Target: cold shock-like protein CspA from Burkholderiales.

Target sequence: MGIGIVKWFNDAKGFGFIEPEEGGEDVFAHFSAIQMDGFRTLKQGSKVTFDLVQGPKGKLAQNIQLLEPRPPRAERSPRPPSASEPGTAAYAE

Starting minibinder sequence: MSPEEREMMAEMADIAEEFARRYVRRLRRRGRKLSEREIEDLAEEILREVERELERRKGLSPRQRRIMRRVSNAIFLYIYFLLEEYLNQ

This is the structural model for those sequences.
Amino acid sequence: MGIGIVKWFNDAKGFGFIEPEEGGEDVFAHFSAIQMDGFRTLKQGSKVTFDLVQGPKGKLAQNIQLLEPRPPRAERSPRPPSASEPGTAAYAE
Amino acid sequence: MSPEEREMMAEMADIAEEFARRYVRRLRRRGRKLSEREIEDLAEEILREVERELERRKGLSPRQRRIMRRVSNAIFLYIYFLLEEYLNQ
């Protein structure tokens, strides 16, 4: 099992690369290897775990799972509501 | 990865889908499953056809050819997954 950071990922074609934390060559990531609900994609900068497999022209990632890092530049999660935001403090938490 | 490399990969992937679809259609008429090695060989052949087609469509500068070669392994792996999905699923 490896740990790495998503270097880039093309949503339209469903592939990209992971930079392994332990070093070495980048690892190819195909959307079919991603373990998540809904649209299977990766965001640049996300931290993931994966099984490293040797493929014919390079290393492949399988069983890719997010470690749930803060999104690097996506607006999927706008600034989280917290006690420091008075407007959102109107909710009972 | 540069915007130029991303654009090259997207364009090559589009061409690869066109060629892969043609091969799959022909192979399905024969009803033959391919081994992993045969899929690897076909993916390499399709990659070479993609490279030739890209050159034919737009003519590549020496810089663009270097970028194409730099991204070729990624496109090979993309083709490999396309073929595996289409032929043995």

All structures and binding effects described here were predicted by a model, and experiments might show otherwise.

## Mutant 1: E44K+F76L+F81W

With E44K+F76L+F81W, predicted affinity fell sharply, and the starting design remained the current lead. Originally, binder E44 formed a salt bridge with target K57, F76 lay against target P56 and K57, and F81 met target F28, H30 and L60. The mutant could not be placed reliably on the target. A lysine facing K57 may have been repelled, but the three effects could not be separated.

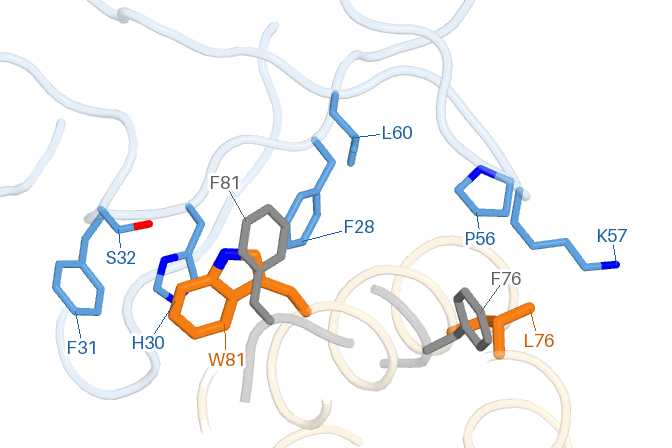
F81W and F76L are shown with target F28, H30, P56, K57 and L60 (old side chains gray, new ones orange, target residues blue). Here and below, any dashes link polar atoms that lie close in one sampled model; the discussion ignores those that don't recur across predictions.

## Mutant 2: A10R+E17R+E40L

The A10R+E17R+E40L mutant was predicted to bind worse and was discarded. In the current lead, A10 grazed target N10 and K13, E17 formed a salt bridge with that lysine, and E40 touched target P56. The mutant's binding geometry was uncertain, although arginines near the positive K13 were a plausible liability.

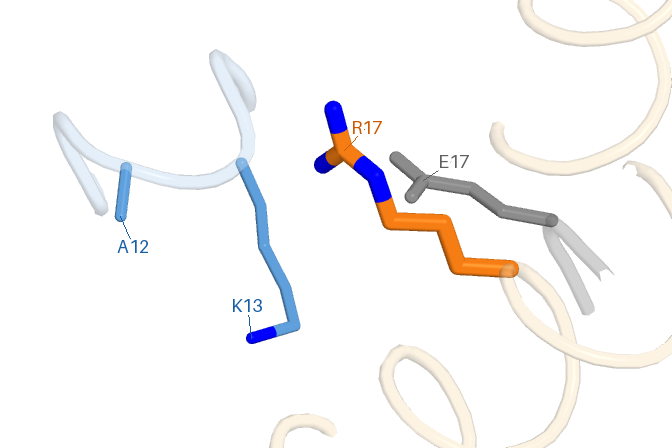
E17R is shown with target A12 and K13.

## Mutant 3: M9F

M9F, in helix 1, decreased predicted affinity and was not kept. Methionine had contacted target W8 and F15, whereas phenylalanine reached only F15, with binder R6 now lying against W8. A rigid, bulky ring probably fitted poorly against these aromatic residues.

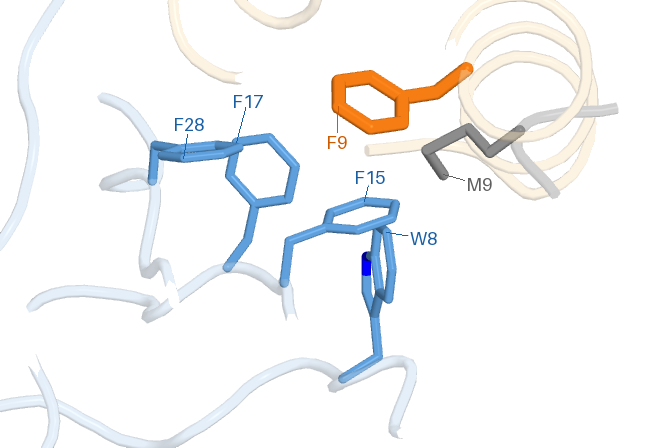
M9F is shown with target W8, F15, F17 and F28.

## Mutant 4: F76Y

After F76Y, in helix 3, predicted affinity was about the same, so the current lead stood. Tyrosine preserved the contacts with target P56 and K57, suggesting that either ring suited this loop. Added contacts from binder M1 to target F17 and from binder R6 to target W8 brought no evident benefit.

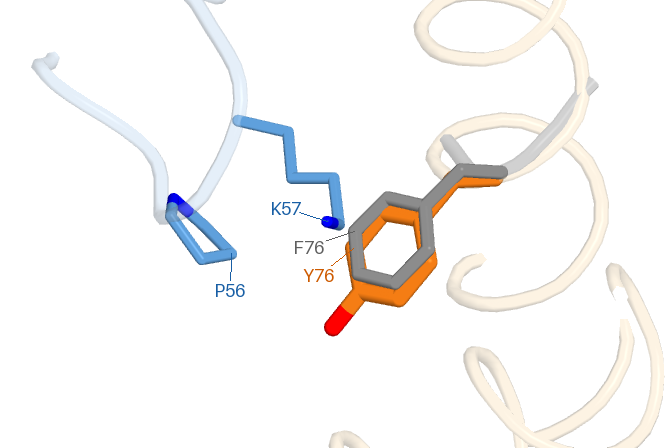
F76Y is shown with target P56 and K57.

## Mutant 5: L77Y

L77Y, in helix 3, increased predicted affinity, and this mutant became the current lead. Tyrosine retained leucine's contacts with target F28, P56 and L60 and also reached K57 and G58, hydrogen bonding to their backbone. The gain probably came from a ring that covered hydrophobic surface while its hydroxyl anchored the loop. Elsewhere, binder M1 and M9 met target F17, binder N73 hydrogen bonded to the target K57 backbone, and binder F81 lost contact with target L60.

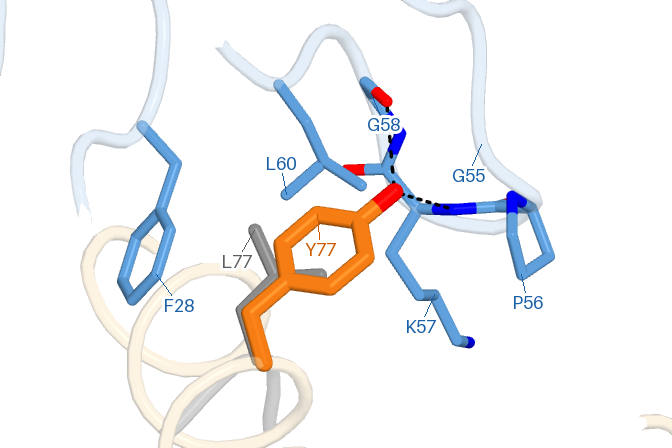
L77Y is shown with target F28, G55, P56, K57, G58 and L60.

## Mutant 6: E18V

The helix 1 mutation E18V left predicted affinity essentially unchanged and was not adopted. Neither side chain made a persistent contact with the target, which probably explained why losing the charge mattered little.

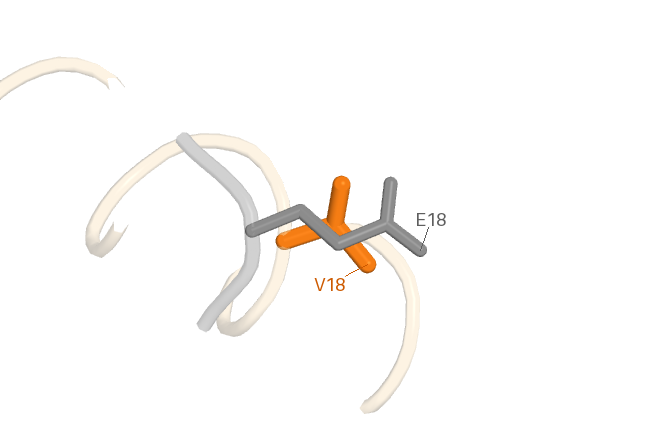
E18V is shown, with no target residue near enough to draw.

## Mutant 7: Y77W

With Y77W, predicted affinity fell, and tyrosine was retained. Tryptophan contacted target F28, G55, P56 and L60 and kept the hydrogen bond to the G58 backbone, but lost both packing and hydrogen bonding with K57. The larger indole seemed a poorer match for the loop, despite added packing of binder E44 against target K57 and binder F81 against target L60.

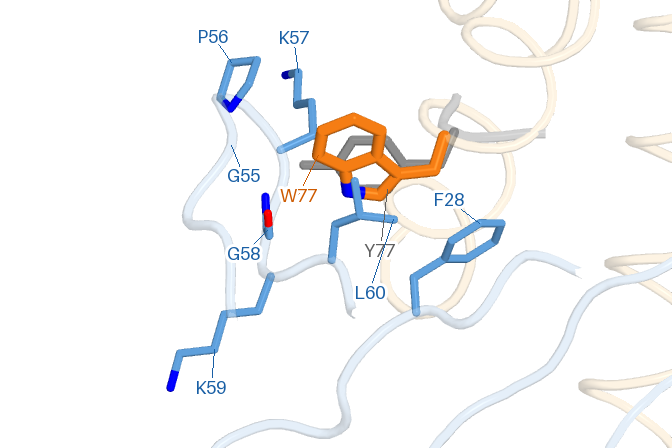
Y77W is shown with target F28 and the stretch from G55 to L60.

## Mutant 8: A10L+E11R+E40I

The A10L+E11R+E40I mutant was predicted to bind better and became the current lead. In helix 1, L10 reached target N10, where alanine had made no lasting contact, while position 11 stayed off the interface. In helix 2, I40 only brushed target P56, as glutamate had. Binder E44 and F81 also gained packing against target K57 and L60, respectively. Leucine's longer reach may have helped, but no mutation was tested alone.

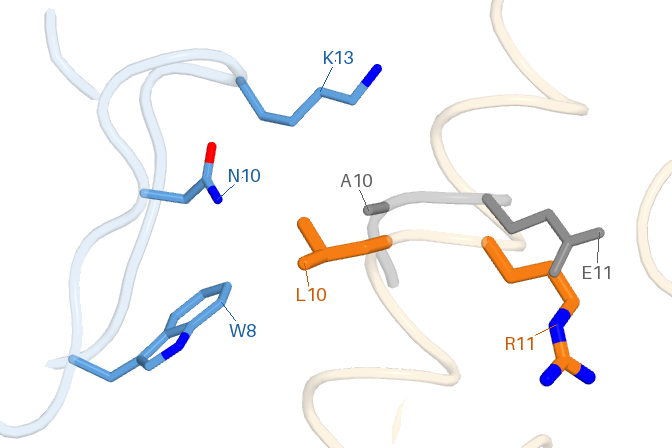
A10L and E11R are shown with target W8, N10 and K13.

## Mutant 9: R6E+Y77Q+F81L

R6E+Y77Q+F81L caused a large decrease in predicted affinity and was rejected. Q77 still touched target F28 and L60 but lost tyrosine's hold on the G55–G58 loop, including the backbone hydrogen bonds. L81 kept target H30 but not F28 or L60, and binder Y78 lost target K13. E6 preserved arginine's contact with target W8 and added a hydrogen bond to it. Removal of the helix 3 rings was the likeliest cause, although individual contributions were unresolved.

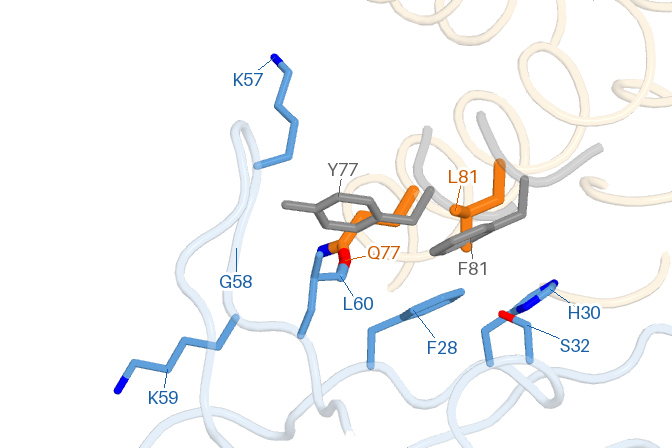
Y77Q and F81L are shown with target F28, H30, K57, G58 and L60.

## Mutant 10: M9A

When M9A was introduced, predicted affinity rose, giving a new current lead. Methionine had touched target W8, F15 and F17, and alanine touched only W8. However, binder L10 and A13 now rested on target F15, and the backbone of binder M1 hydrogen bonded to target D26. A small residue may have let helix 1 settle closer to the aromatic surface, consistent with the loss seen for M9F.

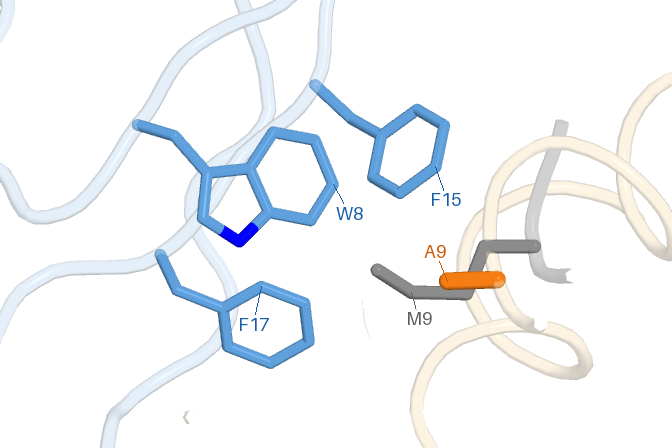
M9A is shown with target W8, F15 and F17.

## Mutant 11: E38D

E38D, in helix 2, had no appreciable effect on predicted affinity and was not carried forward. It conserved the charge at a position where neither residue steadily engaged the target.

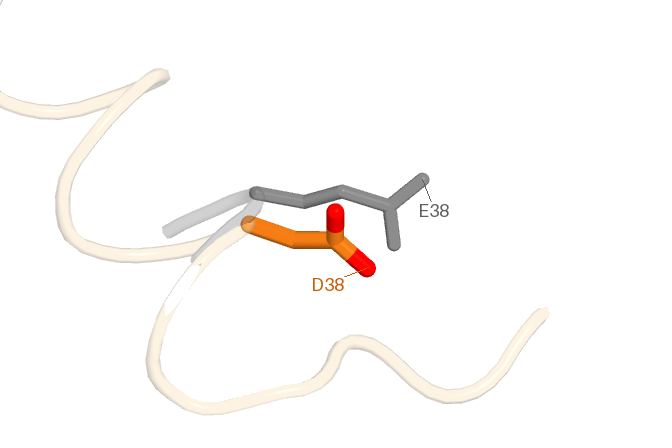
E38D is shown, with no target residue within drawing range.

## Mutant 12: S2V+E51I+V71I+A74K

With S2V+E51I+V71I+A74K, predicted affinity increased, and all four mutations entered the current lead. In helix 3, K74 kept alanine's contacts with target F17 and F28, extended to D26 and V27, and hydrogen bonded to the D26 backbone. Lysine plausibly suited this site by laying its aliphatic stem along the rings and offering its amine to a carbonyl.

Of the previously unengaged positions, I71 met target F17 and V2 met target K7 and W8, while I51 remained off the interface. Binder M1 released target W8, F17 and D26, whereas binder E5 gained a salt bridge to target K7, a hydrogen bond to W8 and contact with F17. The improvement could not be assigned to any one mutation.

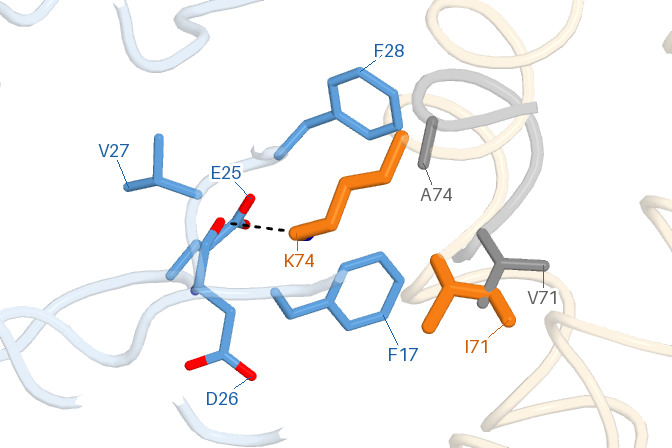
A74K and V71I are shown with target F17, E25, D26, V27 and F28.

## Mutant 13: N73Y

The helix 3 mutant N73Y was predicted to bind worse and was set aside. Tyrosine maintained asparagine's contact with target K57 and added a hydrogen bond to target E25, so the contacts did not explain the decline.

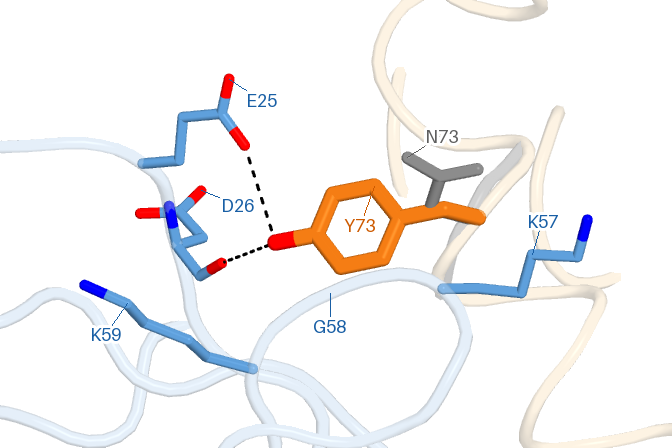
N73Y is shown with target E25, D26, K57, G58 and K59.

## Mutant 14: F76I

On introduction of F76I, predicted affinity fell steeply, and phenylalanine was kept. Isoleucine still touched target K57 but no longer P56. Binder Y77 also lost P56, and binder K74 lost its contact with target V27 and its hydrogen bond to the D26 backbone. Given that tyrosine had been tolerated, a flat ring here probably helped seat the neighbouring part of helix 3. The F76L-containing mutant 1 was consistent with this reading.

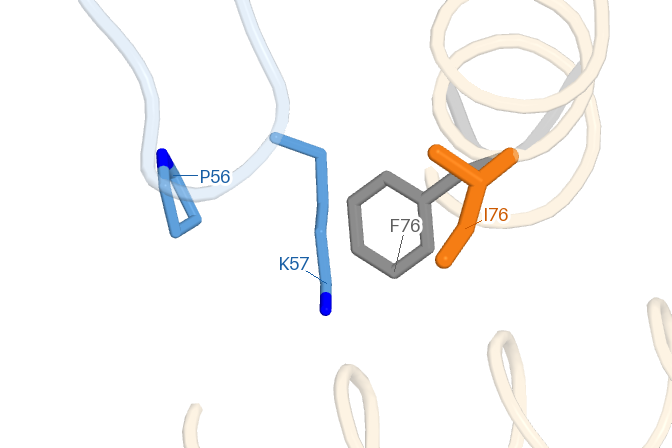
F76I is shown with target P56 and K57.

## Mutant 15: V2W

V2W, at the start of helix 1, left predicted affinity about level, and valine stayed. Valine had contacted target K7 and W8, while tryptophan contacted only K7, suggesting that this peripheral packing was not decisive.

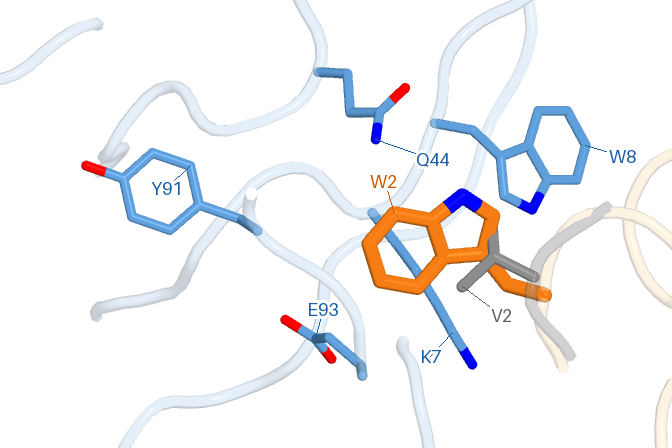
V2W is shown with target K7, W8, Q44, Y91 and E93.

## Mutant 16: M1S+I39T+P62R

The M1S+I39T+P62R mutant was predicted to bind about as well as the current lead and was not adopted. These positions, at the N terminus and in helices 2 and 3, had no sustained target contact before or after mutation.

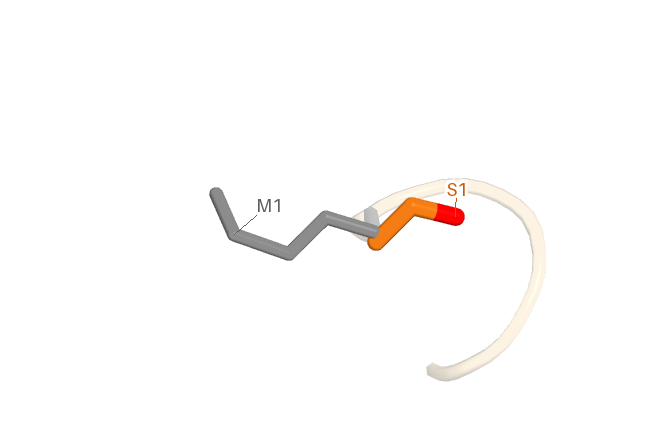
M1S is shown, with no target residue close enough to appear.

## Final design and predicted preferences

Mutant 12 was the best design overall. It carried S2V+M9A+A10L+E11R+E40I+E51I+V71I+A74K+L77Y and was predicted to bind far better than the starting design, with a confidently modelled interface.

Final sequence: MVPEEREMALRMADIAEEFARRYVRRLRRRGRKLSEREIIDLAEEILREVIRELERRKGLSPRQRRIMRRISNKIFYYIYFLLEEYLNQ

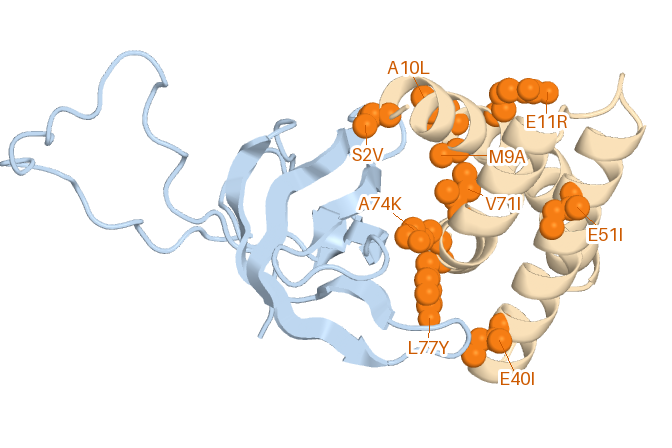
The whole final complex is shown with the target pale blue, the binder pale orange and side chains that differ from the start as orange spheres.

The predictions favored a binder that covered the target's aromatic face (W8, F15, F17 and F28) while gripping its G55–G58 loop. On helix 3, they favored phenylalanine or tyrosine at 76 against target P56, and tyrosine at 77 to combine packing with backbone hydrogen bonds. Binder I71, K74 and F81 extended this surface, although their support came only from combined mutations. On helix 1, small alanine was preferred at 9, with L10 and A13 beside it on target F15. Acidic binder residues paired with the surrounding target lysines: E5 with K7, D14 and E17 with K13, and E44 with K57.

The predictions disfavored bulk at binder position 9, tyrosine at 73, an aliphatic residue at 76, and leucine or tryptophan in place of Y77. Combinations that removed the rings at 77 and 81, or put positive charges near target K13 or K57, also lowered predicted affinity. Mutants altered only away from the interface offered no predicted gain.